Side-chain changes in a minibinder against an XRE-family helix-turn-helix domain

The starting design is a 94-residue minibinder that lays a four-stranded sheet against the XRE-family helix-turn-helix domain of a DNA-binding transcriptional regulator from Cyclobacteriaceae. All structures and outcomes here are computed predictions, and nothing has been measured.

Target: MNSKEQFGNKLTELRKGRNLTQVQLAERSGLDRPYISGIEQGKRNVSLEVIAKLAQALEIEIKTFFEE

Starting design: MVRIGFGETEGGERFPYMVEFDEEDDTWTIVVQTSDGEIRAFVLRSRKDLRRAQRRIKRELGEEVYEVLQDVFDEALEVFKERERRRREEEESQ

Structure prediction before any mutation:
Amino acid sequence: MNSKEQFGNKLTELRKGRNLTQVQLAERSGLDRPYISGIEQGKRNVSLEVIAKLAQALEIEIKTFFEE
Amino acid sequence: MVRIGFGETEGGERFPYMVEFDEEDDTWTIVVQTSDGEIRAFVLRSRKDLRRAQRRIKRELGEEVYEVLQDVFDEALEVFKERERRRREEEESQ
């Protein structure tokens, strides 16, 4: 599994753990819903700024994306 | 604390990196984005983790990425050494 797939799977897990839809995460992060869907499907590389926006929207530390 | 920076490879390619320090558990997270857009992350909780990450970064990401991150490695080492010192002092006072 490549890093895009690993990040996307983790994003899905964390979003659902917060009971958020993709639309709600998009609104919180200032990103488009289709963009979030592409990230979760492992189709998009994610910039470091986007990772920071997602962490803030989910109210987590950045390390959470990369921990078990 | 989150810090974003940039480095440069031997080929002149720029790479962004991000460093997070979590004061609650003294955890450092280093995230590097390579020129092909892949993300490499290193979560450091101890001096052992730090040495392992240094070897991997040098071997897999190259000497210049390794050199750019030296200040981060030094900061992390000092944090881990101080935590070890405090833990020893607490054990001796019990």
């Amino acid at each position: 599994m490549n890093s895009k797939e690993q990040f996307g799977n983790k994003l899905t897990e964390l979003r659902k753990g917060r009971n958020l839809t993709q639309v709600q995460l998009a609104e919180r992060s200032g990103l488009d819903r289709p963009y979030i869907s592409g990230i979760e499907q492992g189709k998009r590389n994610v910039s470091l700024e986007v990772i920071a926006k997602l962490a803030q929207a989910l109210e987590i530390e950045i390390k959470t994306f990369f921990e078990e | 604390m989150v810090r974003i920076g940039f480095g440069e490879t031997e080929g002149g390619e720029r790479f962004p990196y991000m460093v997070e320090f979590d004061e609650e558990d003294d955890t450092w997270t280093i995230v590097v984005q390579t020129s092909d857009g892949e993300i490499r992350a290193f979560v450091l909780r101890s001096r052992k983790d730090l040495r392992r990450a240094q070897r991997r970064i040098k071997r897999e990401l190259g000497e210049e990425v390794y050199e750019v991150l030296q200040d981060v490695f030094d900061e992390a080492l000092e944090v881990f050494k101080e935590r070890e010192r405090r833990r020893r002092e607490e054990e001796e006072s019990q």

Binder M18, V31, I39 and A41 cover a hydrophobic patch formed by target L48, I51, I62 and F66. Around it, binder E20 and Q33 hydrogen-bond to the target backbone, while D22 and R45 form salt bridges with target K63 and E67, respectively. Each variant is built on and compared with the incumbent, the best design so far. Changes are always in the binder.

The first variant is T27→I/E38→D/V43→I. T27 rests against target K63, E38 hydrogen-bonds to target S3, and V43 grazes target F66. Once these changes are made, the binder is predicted to bind far more tightly, and the variant becomes the incumbent. I27 and D38 keep the same partners, while I43 reaches target K63, F66 and E67. That fuller packing may outweigh the loss of contacts at binder V2 and D25, although no change is tested alone.

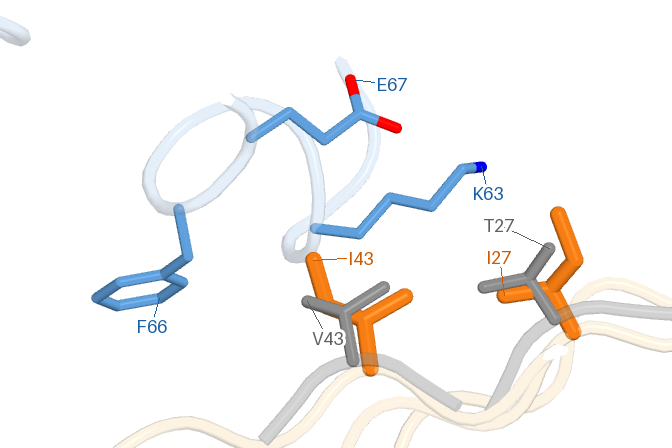
V43→I and T27→I beside target K63, F66 and E67, with old side chains gray, new ones orange and target residues blue. Throughout, dashed lines are the polar contacts of just the one model drawn; the description keeps to bonds found in a majority of the models.

I39→Y replaces a fourth-strand residue lying against target I51 and F66. With tyrosine here, the target is expected to find the binder an essentially unchanged partner, and the incumbent stays. Y39 adds target L48 and a hydrogen bond to the target V46 backbone, but binder V31 and I43 each lose a contact, which may cancel the gain.

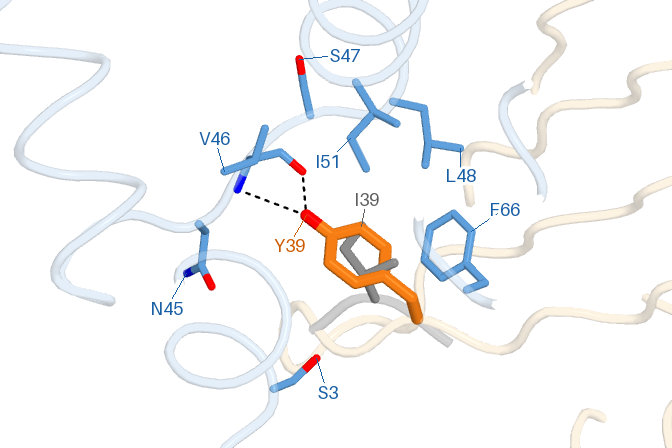
I39→Y among target V46, L48, I51 and F66.

M18→W/T29→S/I39→L spans three strands: M18 touches target L48, I51 and I62, T29 target K63, and I39 target I51 and F66. For this variant, predicted binding is far lower, and it is discarded. No reliable complex emerges. Crowding by the bulky tryptophan is plausible, but the three effects cannot be separated.

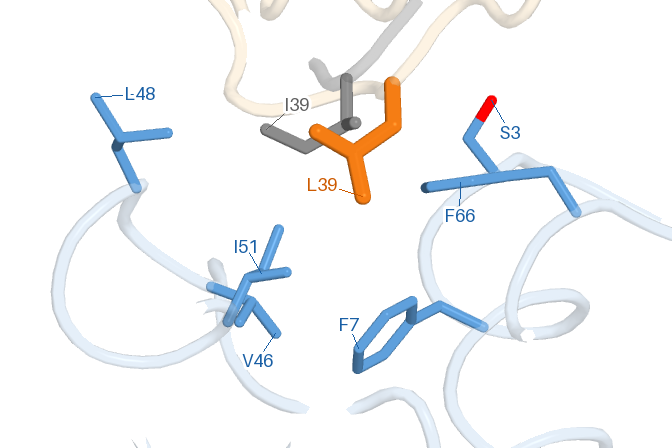
I39→L with target F7, I51 and F66.

In I4→M/Y17→D/Q33→M, the original I4 touches target E49, Y17 skims target L48, and Q33 meets both target L48 and the V46 backbone. The variant is predicted to bind less tightly than the incumbent and is dropped. M4 has no stable contact, and D17 remains marginal. M33 lies against target S47 and L48 but lacks glutamine's amide, so the lost hydrogen bond may contribute.

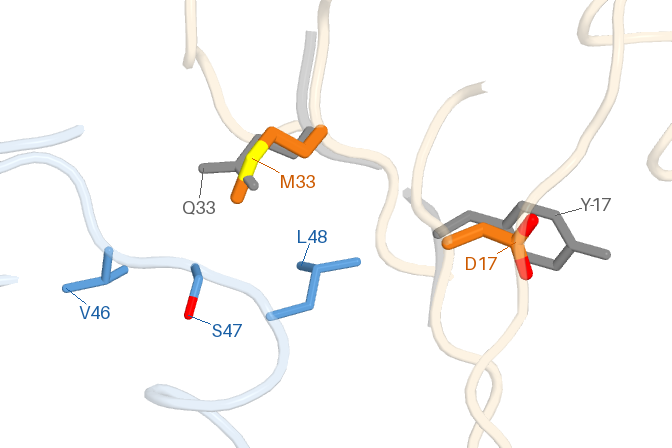
Q33→M and Y17→D near target V46, S47 and L48.

M18→L/I39→L alters two residues that together cover target L48, I51, I62 and F66. Predicted binding improves, and both changes are carried forward. L18 gives up target I51, while L39 keeps its packing and adds a backbone hydrogen bond to target S3. Binder V2 regains target I62, and I4 picks up target L48 as Q33 loses it. The leucines may together seat the sheet better, and L39 now seems an unlikely cause of the earlier collapse.

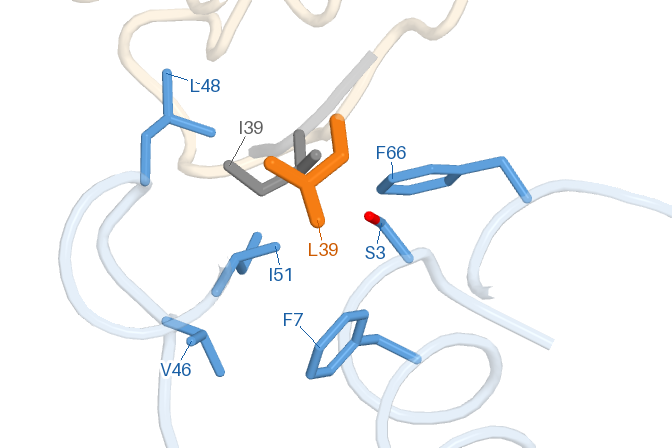
I39→L beside target S3, I51 and F66.

A41→S/R45→Y changes an alanine lying on target F66 and the loop arginine paired with target E67. The computed verdict is weaker binding, so neither is kept. S41 still meets target F66, but Y45 hardly reaches target E67. Losing the salt bridge, placing a hydroxyl against a nonpolar ring, or both could be responsible.

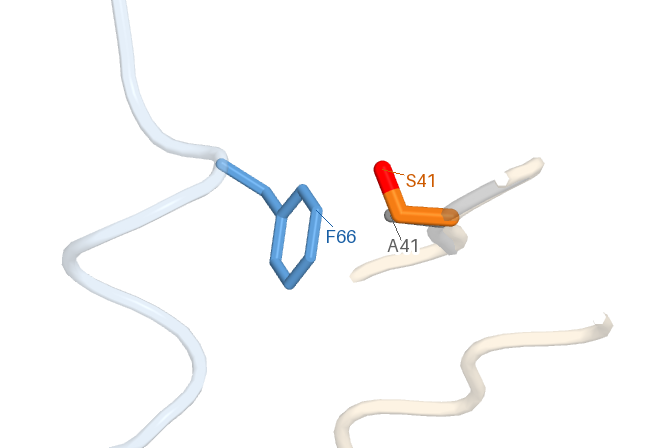
A41→S against target F66.

I43→T alters a fourth-strand residue that now leans on target K63. With this change, the binder is predicted to bind far more loosely, and I43 stays. T43 makes no lasting contact, and the bridge from binder R45 to target E67 disappears. Threonine probably offers too little hydrocarbon to cover the lysine's aliphatic stem.

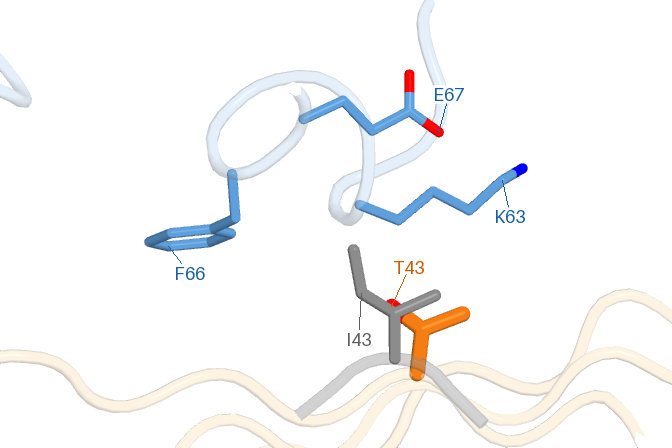
I43→T near target K63, F66 and E67.

Before I4→Y/Y17→I, I4 touches target L48 and E49, and Y17 only brushes target L48. The target is expected to find this variant a looser partner, and it is set aside. Y4 touches target E49 and A52, while I17 remains peripheral. Reduced cover of target L48 may contribute, though the change at 17 could also matter.

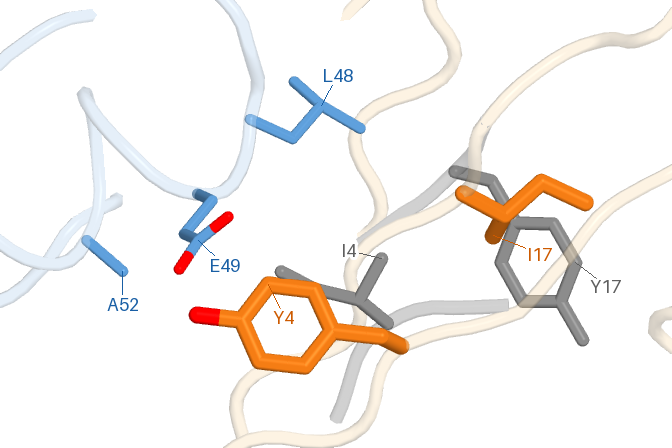
I4→Y and Y17→I with target L48, E49 and A52.

L18→N replaces the second-strand leucine lying against target L48 and I62. Predicted binding is far lower, and leucine is retained. The binder can no longer be placed with confidence. Because asparagine is close to leucine in size, the likely problem is a polar amide facing a hydrophobic surface.

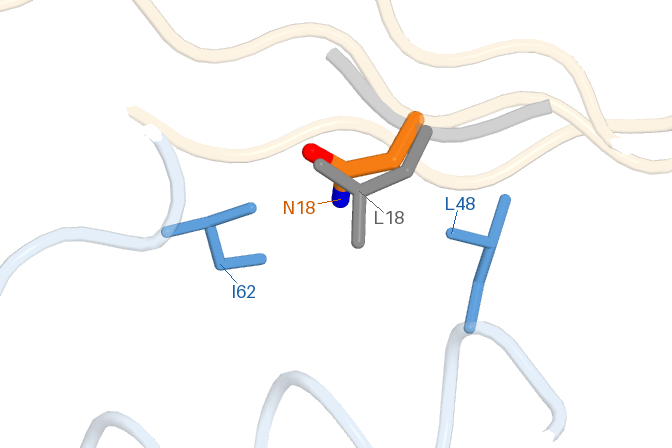
L18→N beside target L48 and I62.

L39→F enlarges a residue that contacts target I51 and F66 and makes a backbone hydrogen bond to target S3. The variant is modelled as binding less tightly than the incumbent, which stays. F39 adds target V46 and L48 but loses the hydrogen bond, and binder I4 loses target L48. As with tyrosine, the ring seems to gain contacts at the expense of others.

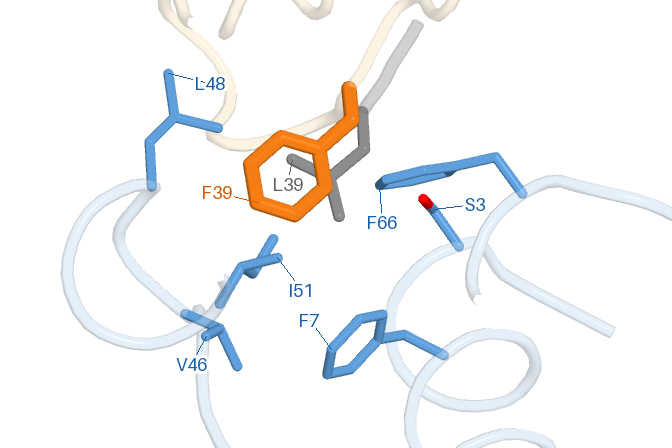
L39→F among target S3, V46, L48, I51 and F66.

I43→Y puts a ring where isoleucine meets target K63. Predicted binding deteriorates sharply, and the change is rejected. There is no dependable structure to inspect, but this result and the threonine one suggest a need for a medium-sized aliphatic side chain.

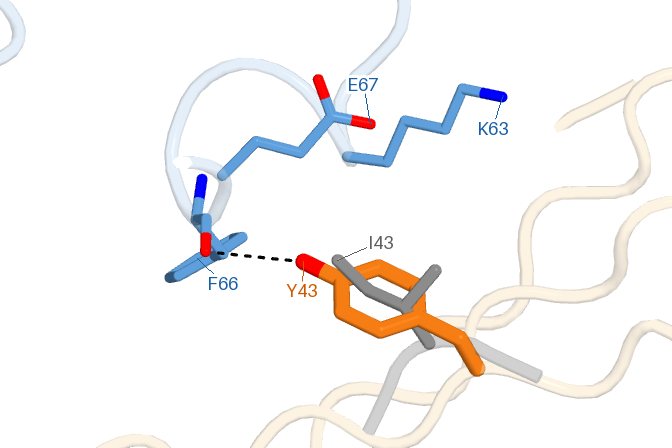
I43→Y near target K63, F66 and E67.

I4→M/E10→S/I27→V involves I4 on target L48 and E49, E10 in a loop with no regular partner, and I27 on target K63. The computed verdict is roughly steady binding, so the incumbent remains. M4 keeps only target E49, S10 stays free, and V27 still meets target K63. Losing the contact between position 4 and target L48 is apparently not always costly.

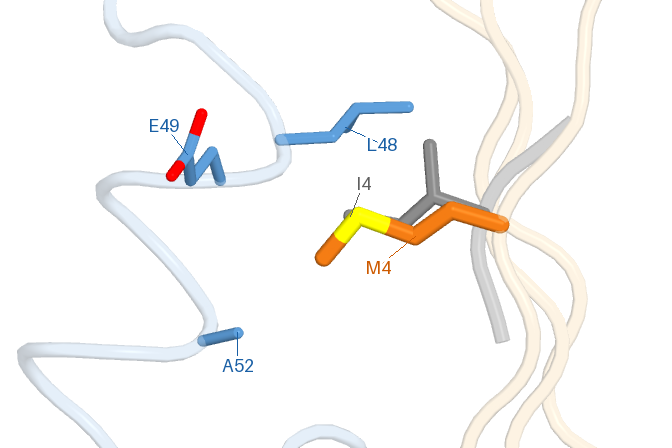
I4→M with target L48, E49 and A52.

P16→D replaces a second-strand proline resting on target L48. With aspartate in place, the binder is predicted to bind more tightly, and this variant becomes the incumbent. D16 scarcely touches target L48, while binder Q33 regains its packing there. Removing proline may relax the strand, since aspartate's own contacts do not explain the gain.

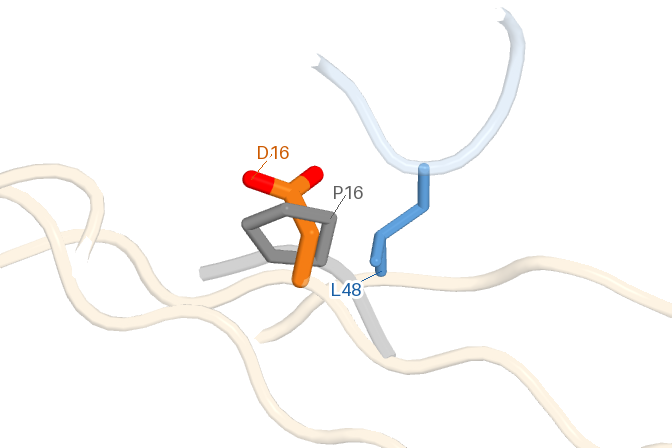
P16→D beside target L48.

I4→Q/E10→S/D38→Q alters I4 on target L48 and E49, the unengaged E10, and D38, which hydrogen-bonds to target S3. The target is expected to find this a looser partner, and the incumbent stands. Q38 adds a bond to the target S3 backbone, but Q4 and S10 have no stable contacts, and binder L39 loses a contact it had gained with target F7. Lost nonpolar packing may outweigh the extra bond.

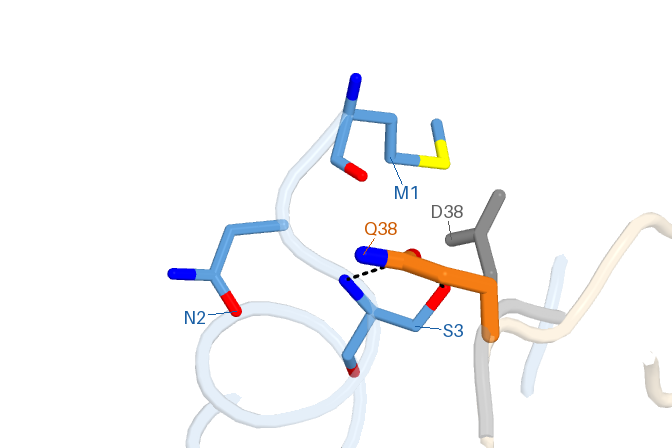
D38→Q near target M1, N2 and S3.

A41→P changes the small residue facing target F66. Predicted binding is about level, and alanine is kept. P41 makes the same contact, suggesting that another compact nonpolar residue fits.

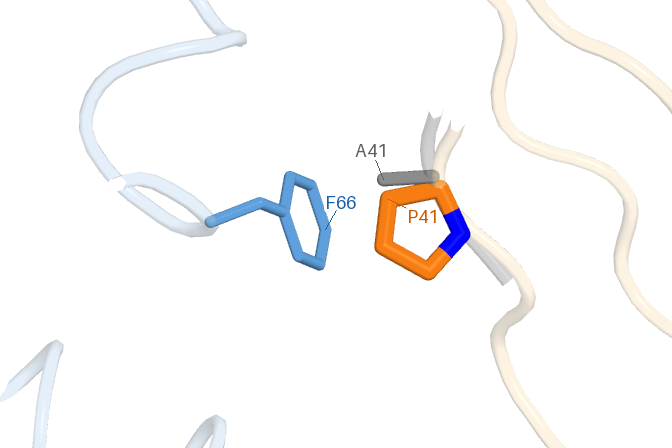
A41→P against target F66.

A41→M lengthens the same side chain facing target F66. This variant is predicted to bind far less tightly than the incumbent and is discarded. No convincing arrangement is found, probably because the sheet lies too close to the ring to admit methionine.

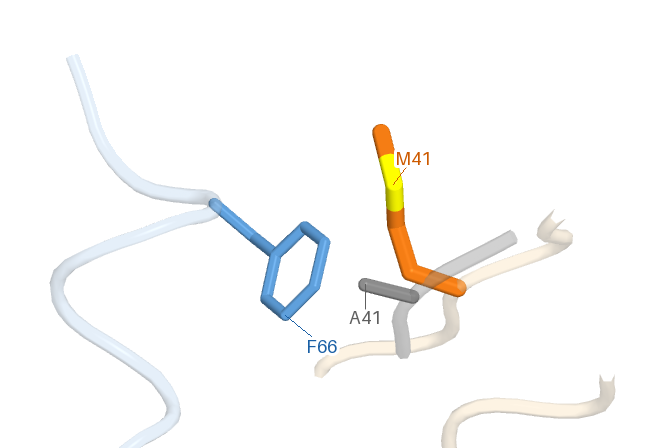
A41→M against target F66.

D22→G/L39→A trims D22, which touches target E61 and pairs with target K63, and L39, which meets target S3, F7, I51 and F66. Predicted binding deteriorates greatly, and neither change is kept. A39 loses steady contact, and G22 only grazes target E61. Binder D25 takes over the salt bridge, also close to the like-charged target E61, so lost packing at 39 is the likelier cause, though glycine may loosen its strand too.

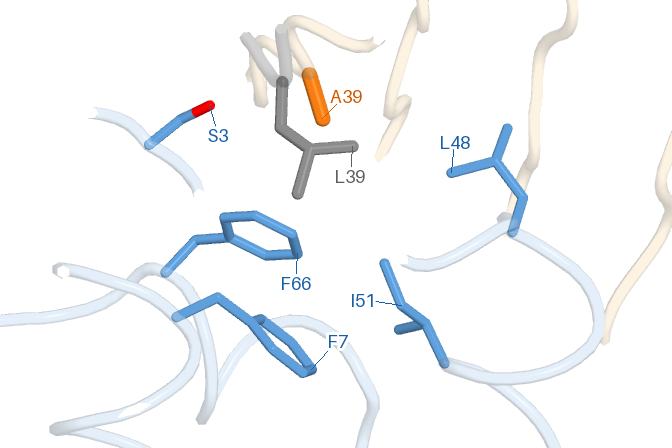
L39→A with target S3, F7, I51 and F66.

In D16→R/E20→Y/L39→Q, the original D16 skims target L48, E20 hydrogen-bonds to the backbone of target I62 and K63, and L39 covers target F7, I51 and F66. The computed verdict is much weaker binding, and the incumbent stays. No trustworthy complex results. Lost backbone bonds and a polar group on the hydrophobic patch are plausible causes, but neither is isolated.

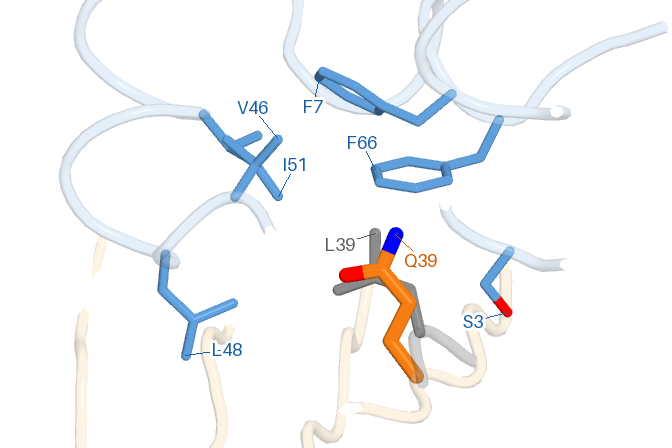
L39→Q among target F7, I51 and F66.

The best design carries P16→D/M18→L/T27→I/E38→D/I39→L/V43→I. Its interface is confidently modelled, and it is predicted to bind far better than the starting design.

Final design: MVRIGFGETEGGERFDYLVEFDEEDDIWTIVVQTSDGDLRAFILRSRKDLRRAQRRIKRELGEEVYEVLQDVFDEALEVFKERERRRREEEESQ

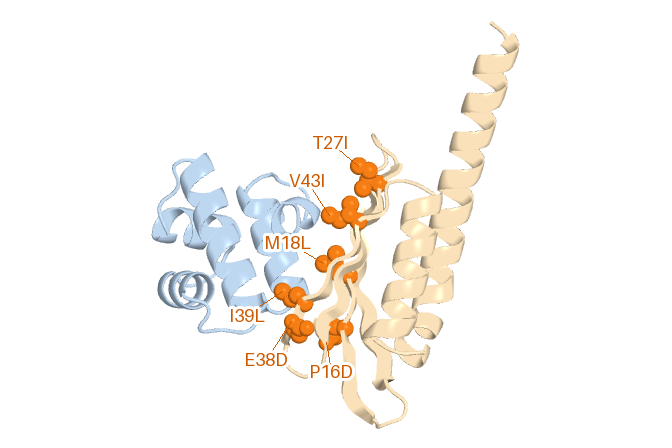
The final complex, with the target pale blue, the binder pale orange and side chains that differ from the start as orange spheres.

The predictions favor a sheet with moderately sized aliphatic side chains: leucines at binder positions 18 and 39 over target F7, L48, I51, I62 and F66, isoleucine at 43 along target K63, and a compact residue at 41 against target F66. Aspartate is preferred to proline at 16. On less direct evidence, they favor a nonpolar residue at 4, hydrogen bonds from binder E20, Q33 and D38, and salt bridges from binder D22 and R45. They disfavor a polar residue at 18, threonine or tyrosine at 43, and a long side chain at 41. At 39, aromatic rings bring no predicted gain, and small or polar replacements appear only in variants that fare much worse.